Biochemist: The target is SufT, a putative bacterial Fe-S cluster assembly protein.

Target sequence: MQVQEMIKLTRDCPAVAVPAGQRVMIGEGGEVGLVQALGGSYTVTAEGRMFRIDAKDADALGKEPTPRPELPEDASDEEVEELIWDQMRGCYDPEIPINIVDLGLIYRCEIERNESGGRSVHIDMTLTAPGCGMGNVIATDVWQRVMEVPTVDEATVEVVFDPPWDASRMTEAARLQTGMF

Starting minibinder sequence: MIQEFLDKMKSVGLYENFVEDIYEEYKDDEDVTIELYLDDYDDGSFYYELDFYDKNGNLKIRIIAFSDKDESYMTLELNKSDGKKGIIKVQKR

Predicted structure:
Amino acid sequence: MQVQEMIKLTRDCPAVAVPAGQRVMIGEGGEVGLVQALGGSYTVTAEGRMFRIDAKDADALGKEPTPRPELPEDASDEEVEELIWDQMRGCYDPEIPINIVDLGLIYRCEIERNESGGRSVHIDMTLTAPGCGMGNVIATDVWQRVMEVPTVDEATVEVVFDPPWDASRMTEAARLQTGMF
Amino acid sequence: MIQEFLDKMKSVGLYENFVEDIYEEYKDDEDVTIELYLDDYDDGSFYYELDFYDKNGNLKIRIIAFSDKDESYMTLELNKSDGKKGIIKVQKR
Repeated sequence: MQVQEMIKLTRDCPAVAVPAGQRVMIGEGGEVGLVQALGGSYTVTAEGRMFRIDAKDADALGKEPTPRPELPEDASDEEVEELIWDQMRGCYDPEIPINIVDLGLIYRCEIERNESGGRSVHIDMTLTAPGCGMGNVIATDVWQRVMEVPTVDEATVEVVFDPPWDASRMTEAARLQTGMF
Repeated sequence: MIQEFLDKMKSVGLYENFVEDIYEEYKDDEDVTIELYLDDYDDGSFYYELDFYDKNGNLKIRIIAFSDKDESYMTLELNKSDGKKGIIKVQKR
């Protein structure tokens, strides 16, 4: 992973330390190296440490926010499901720069019509390592992105560790990109 | 009080740093009311709940730590002002 750009923060900015998951504040004027800007969030380095900055704080990096997803009002169930999966592909493991779908972290995604005509989404996901401090941050990101899909009224994201994850769950493309075989 | 919640989460292997961060974000916010409920039962099971309410009394965030003989889990409930609701559940083991 290479620093793509050096950025001086325009304001105090909340960030999450990688991989520990500790929330910190990076001060205005702090200089960070942008490593990755995938899925609307940002992985940066500062003083030999890595941090994740949420999409909502893009302005602190002088960046434009990612647009919200759109669907026609008469979208089919299949179109809604595809957008849900696309939103999850926007979620990234901050330690492994691959989206969580290609990492094989999504074990189950069930979509049901509720009685009001909207949708309830149930997701089982895992983490590459049990006890990782980033687990709930990633799960919250998944929840937020799924809830942005029009017609989704409720989303439940469950982090499970049985069966354990291993690299064989990654897509072939992801293994080639990371060199993990 | 919050330390007691965190200690219980640790006791069942569910400690997550983001809970402490959520609490730190809102503990001094005059527009947010924080309530803590600690229910210990005779058989060693427990139900602990940490609630965050907006200035109108609407629930913003609810964090539950639960354990009994069969399971241990933590849930995070997020309620947006537009009525949308999300639940995140982390199961021990």

Structural biologist: The structures are computed, so every effect on binding is a prediction, not a measurement.

Biochemist: What does K85V+G86V do to the starting binder?

Structural biologist: It ranks far lower, so the start remains the incumbent. In the binder's fifth strand, K85 forms a backbone hydrogen bond with target A155, while G86 grazes target W143 and A155. The variant cannot be placed reliably. Valine may need more room than glycine's site offers, though this pair doesn't isolate that effect.

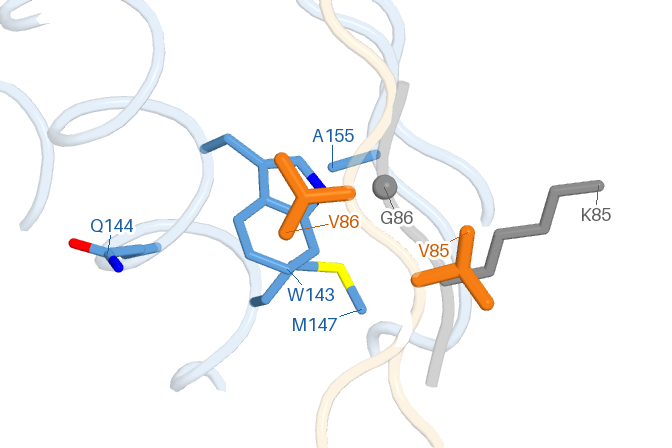
K85V+G86V is overlaid on the earlier pose near target W143, Q144, M147 and A155, with old side chains gray, new ones orange and target residues blue. These views use one predicted model apiece and draw its polar contacts as dashes; some don't hold up in repeat predictions, and the text doesn't count them.

Biochemist: And G86I alone?

Structural biologist: That design is far less likely to bind, by the model. Glycine's light contact gives way to an uncertain binding position. I infer that a branched side chain here keeps the binder's strand from approaching closely enough to pair with the target's.

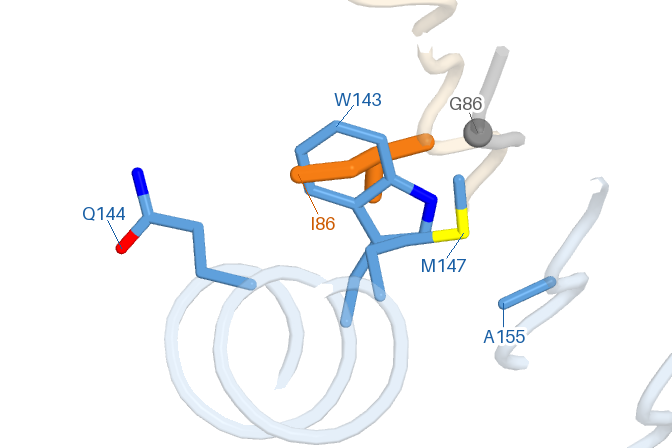
G86I is superimposed on the earlier pose beside target W143, Q144, M147 and A155.

Biochemist: How about K89H+V90I, farther along that strand?

Structural biologist: It ranks higher and becomes the incumbent. Like lysine, H89 pairs its backbone with target V157 and V159 and rests against E158. I90 keeps valine's contact with target V159 and also reaches N136. Its extra carbon may fill spare space, but either mutation could contribute.

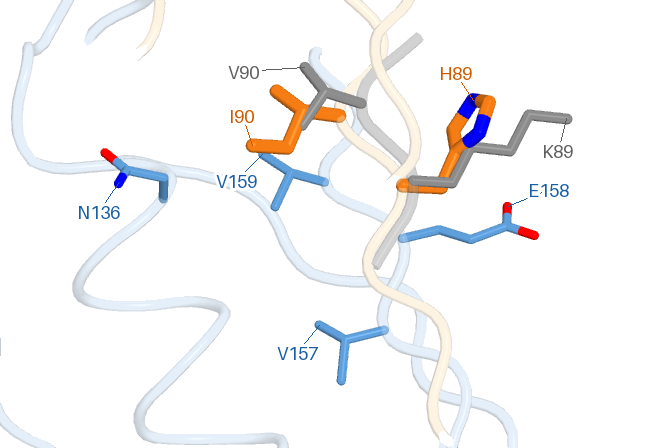
K89H+V90I is shown with target N136, V157, E158 and V159.

Biochemist: With those carried forward, what does G86L do?

Structural biologist: Predicted binding is much weaker. Where glycine sat lightly against target W143 and A155, leucine leaves no dependable arrangement. It branches farther from the backbone than valine or isoleucine, yet all three designs fare badly, suggesting that bulk itself is the problem.

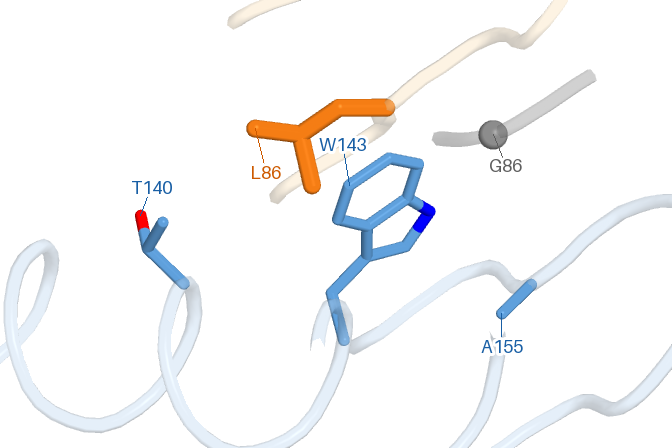
G86L appears beside target T140, W143 and A155.

Biochemist: What about K80E+H89M?

Structural biologist: This ranks lower than the incumbent. In the binder's fourth strand, K80 only brushes target W143, whereas glutamate lies against it. M89 preserves histidine's contacts, but binder D21 loses its salt bridge to target R23. That loss, or a carboxylate against an aromatic ring, might explain the drop.

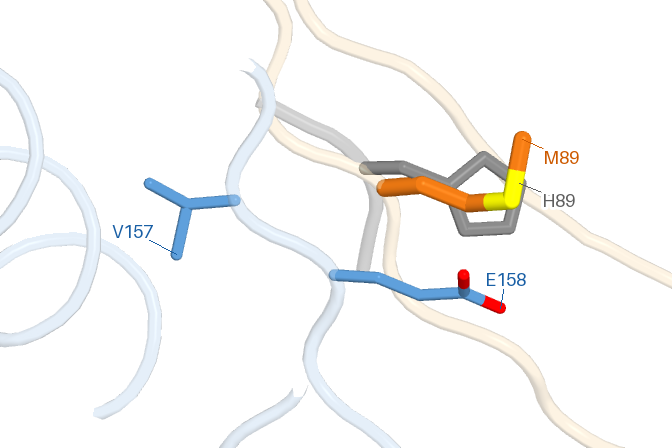
H89M is shown alongside target V157 and E158.

Biochemist: How does E16S+H89K fare?

Structural biologist: It is predicted to bind more weakly. E16, in the binder's second helix, leans on target N136, which the shorter serine hardly reaches. K89 retains the strand pairing, and binder K85 gains contact with target E154. The cost could come from reduced helix packing, losing histidine, or both.

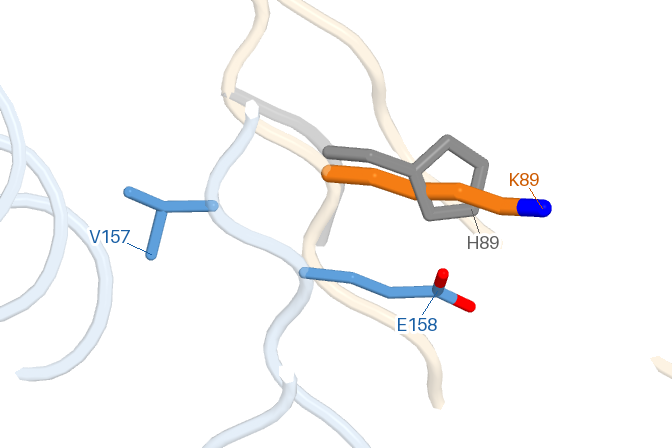
H89K is drawn with target V157 and E158.

Biochemist: And E16L+D21S, both in that helix?

Structural biologist: By the model, it is less likely to bind. Leucine maintains the contact with target N136, but serine gives up aspartate's salt bridge and scarcely meets target R23. Losing that charge pair is a plausible cause, although the mutations aren't separated.

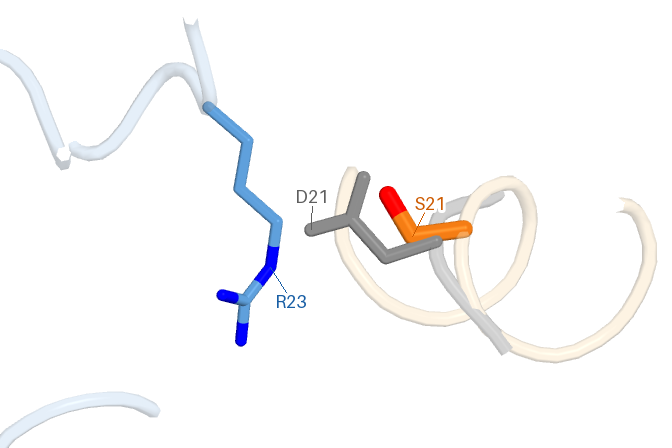
D21S is shown near target R23.

Biochemist: What happens with Q91L?

Structural biologist: It ranks lower. Glutamine and leucine both make a backbone hydrogen bond from the binder's fifth strand to target V159, so the contacts don't explain the difference.

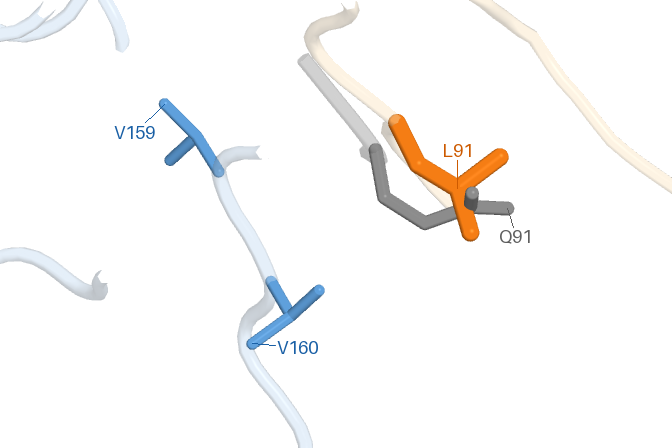
Q91L appears with target V159 and V160.

Biochemist: What does the model make of F18Y+I88W?

Structural biologist: It predicts much weaker binding. In the incumbent, helix residue F18 touches target N136, and strand residue I88 nestles against A139, T140 and W143 on a target helix. The variant has no trustworthy placement. Tryptophan may overfill that patch, though tyrosine's added hydroxyl could also matter.

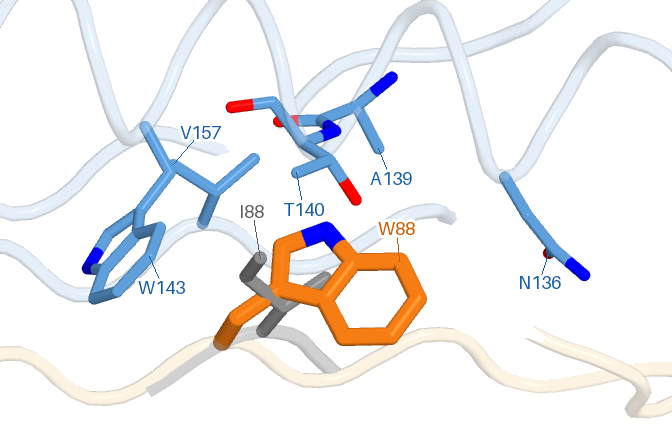
I88W is shown among target N136, A139, T140, W143 and V157.

Biochemist: And K85Q+I88K?

Structural biologist: That ranks far lower. The incumbent's K85 pairs with the backbone of target D153 and A155, but the variant's contacts can't be assigned confidently. Glutamine could in principle make those backbone bonds, so I suspect the charge that K88 brings to isoleucine's largely nonpolar site.

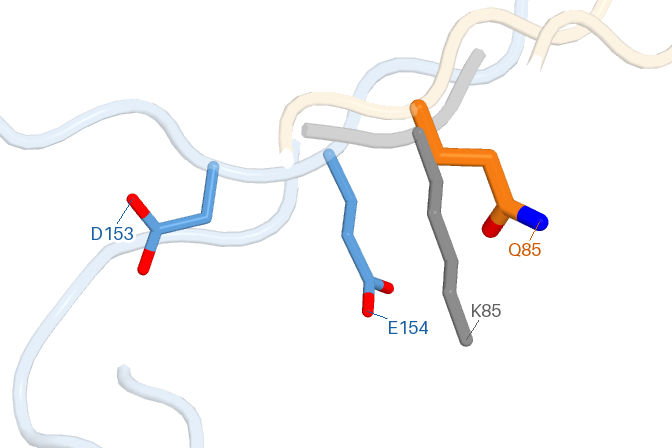
K85Q is overlaid on the earlier pose next to target D153 and E154.

Biochemist: What does F18L do?

Structural biologist: This design is predicted to bind more tightly and takes over as incumbent. Leucine keeps phenylalanine's contact with target N136. Nearby, binder Y15 gains a hydrogen bond to the backbone of target C132 and settles against G133 and G135. The smaller side chain may let the neighboring binder loop seat better.

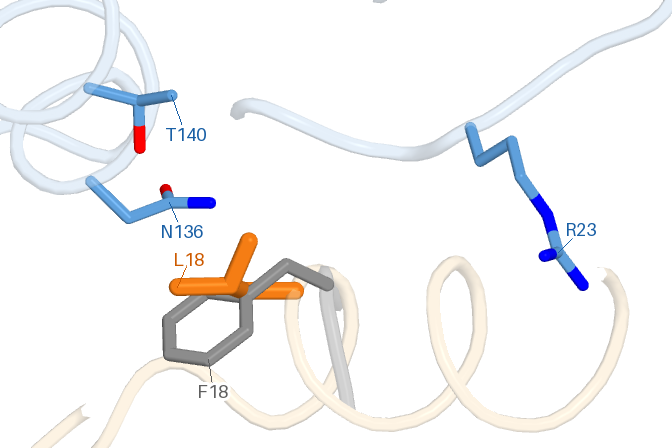
F18L is drawn with target R23, N136 and T140.

Biochemist: On that background, how does Y15N+N17D compare?

Structural biologist: It ranks much lower. N15 loses tyrosine's contacts with target C132, G133 and G135 and only skims N136. In the binder helix, D17 loses asparagine's hydrogen bond to the backbone of target G21. Binder K84 gains one to the backbone of target M147, apparently too little compensation.

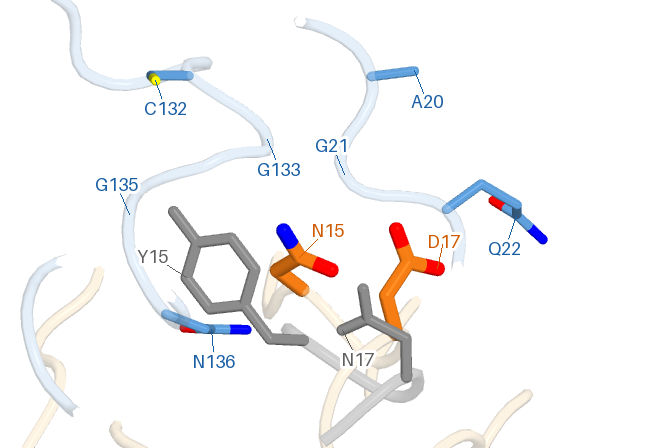
Y15N+N17D is shown with target G21, C132, G133, G135 and N136.

Biochemist: What about D21S+I88Q?

Structural biologist: Binding is far less likely, by the model. The mutations remove the charge that pairs with target R23 and put a polar amide where isoleucine met target A139, T140 and W143. No convincing complex emerges. This fits a need for a nonpolar residue at binder position 88, though D21S may share the blame.

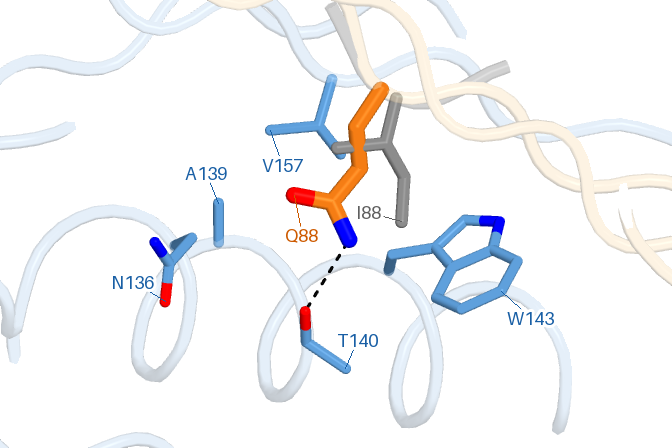
I88Q appears among target N136, A139, T140, W143 and V157.

Biochemist: How does H89Y do?

Structural biologist: Weaker binding is predicted. Tyrosine keeps histidine's backbone bonds to target V157 and V159 and its packing against E158. The side chain evidently matters, but these contacts don't reveal why.

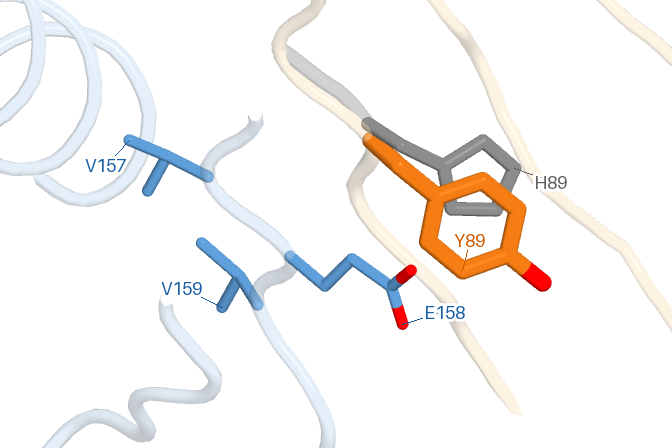
H89Y is shown beside target V157, E158 and V159.

Biochemist: And L78G+H89Q?

Structural biologist: The pair ranks far lower. L78, in the binder's fourth strand, presses against target W143, which glycine hardly contacts. Q89 keeps the backbone pairing but loses the packing on target E158. Binder K84 gains hydrogen bonds to the backbone of target M147 and V152. The lost packing probably outweighs them, and glycine may also loosen the binder's sheet.

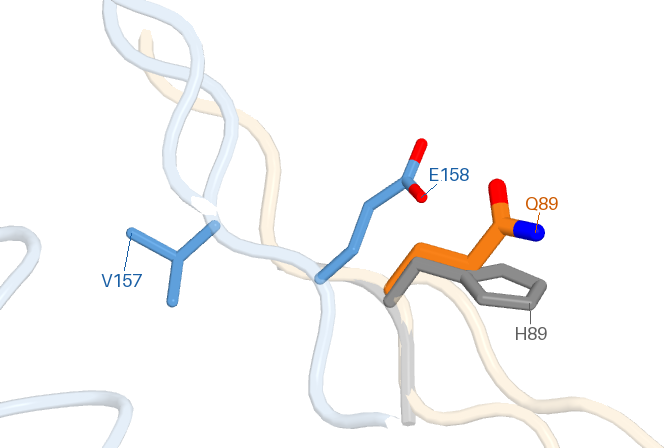
H89Q is drawn next to target V157 and E158.

Biochemist: What is the result for Y15N+K55E?

Structural biologist: It is predicted to bind much more weakly. Tyrosine's hydrogen bond and packing shrink to glancing contacts with target C132, G133 and N136. Binder K92 loses its bond to the backbone of target P130, although binder R93 and K80 gain contacts with target P130 and W143, respectively. Binder loop position 55 has no persistent target contact either way, making Y15N the likelier cause.

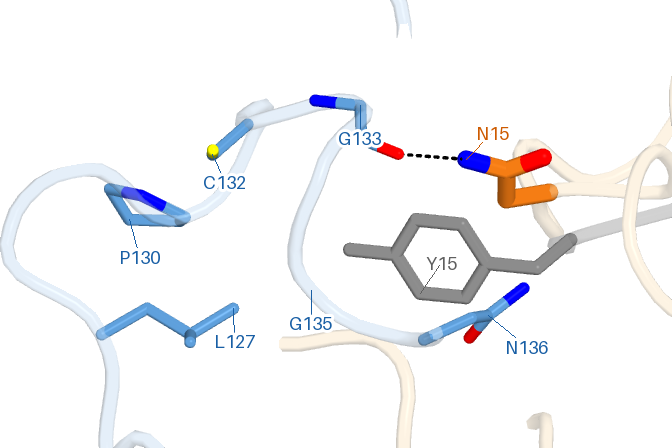
Y15N is shown with target L127, P130, C132, G133, G135 and N136.

Biochemist: What about I88L+Q91P?

Structural biologist: It ranks higher, making it the new incumbent. L88 retains isoleucine's contacts with target A139, T140 and W143 and adds V157. Proline, lacking an amide hydrogen, trades glutamine's backbone bond to target V159 for packing against V159 and F161.

Elsewhere, binder Y15 gains a hydrogen bond to the backbone of target P130, while binder L18 and L76 reach target T140 and W143, respectively. Binder K84 stops packing against target M147, and binder K92 loses its bond to target P130. Better nonpolar fit may be the reason, but neither mutation can be credited alone.

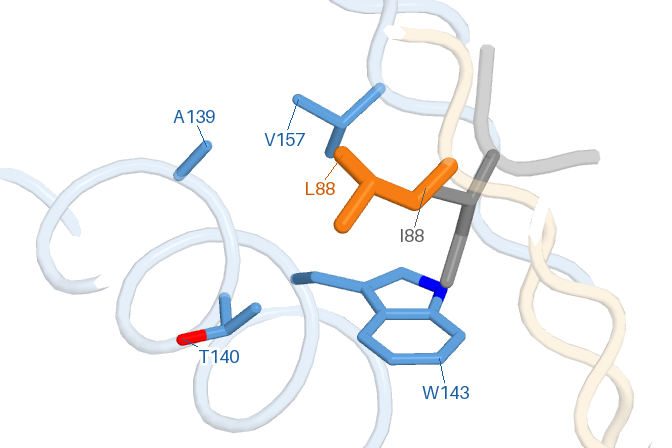
I88L appears with target A139, T140, W143 and V157.

Biochemist: With both retained, what does I22T+E25D do?

Structural biologist: It ranks about the same, so the incumbent stays. In the binder's second helix, T22 loses isoleucine's contact with target P19, while D25 swaps glutamate's hydrogen bond to the backbone of target A20 for a salt bridge with target R23. Binder L18 and L88 also lose contact with target T140. The gain and losses may roughly cancel.

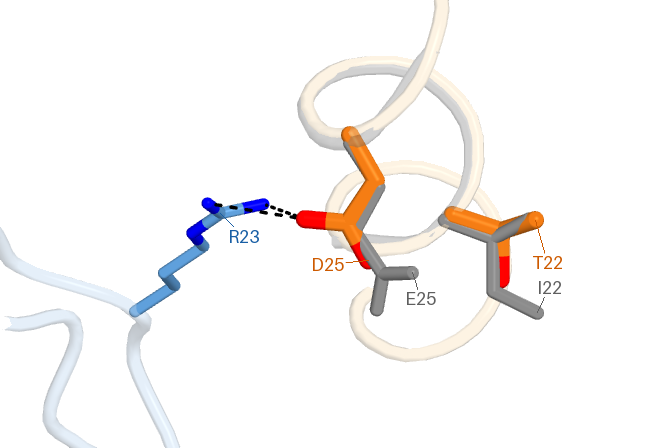
I22T+E25D is shown near target R23, with the old binder overlaid on the new pose.

Biochemist: Which design is best overall?

Structural biologist: The one carrying F18L+I88L+K89H+V90I+Q91P. It ranks far higher than the start, and its interface is predicted with confidence.

Final sequence: MIQEFLDKMKSVGLYENLVEDIYEEYKDDEDVTIELYLDDYDDGSFYYELDFYDKNGNLKIRIIAFSDKDESYMTLELNKSDGKKGILHIPKR

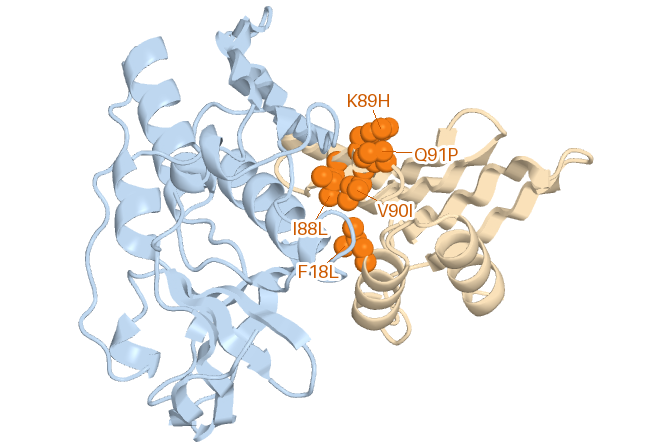
The whole final complex shows the target in pale blue and the binder in pale orange, with side chains that differ from the start as orange spheres.

Biochemist: So what does this target want from a binder?

Structural biologist: The predictions favor a strand that pairs its backbone with target D153, A155, V157 and V159, here through binder K85, I87 and H89. Along it, they favor tiny glycine at 86, histidine at 89 and a medium-sized aliphatic residue at 88, facing target A139, T140 and W143. Nonpolar I90 and P91 extend the packing, though each arrived with another mutation. From the adjacent strand, binder L76 and L78 cover target W143.

Beyond the sheet, the model favors tyrosine at binder position 15, offering a ring and a hydrogen bond to the target loop around P130 and G133, and leucine over phenylalanine at 18. Binder positions 22 and 25 appear more forgiving.

The predictions argue against bulk at binder position 86, tyrosine at 89 and leucine at 91. With less certainty, since these mutations came in pairs, they also disfavor charged, polar or oversized residues at 88, and trimming the side chains of binder Y15, D21 or L78.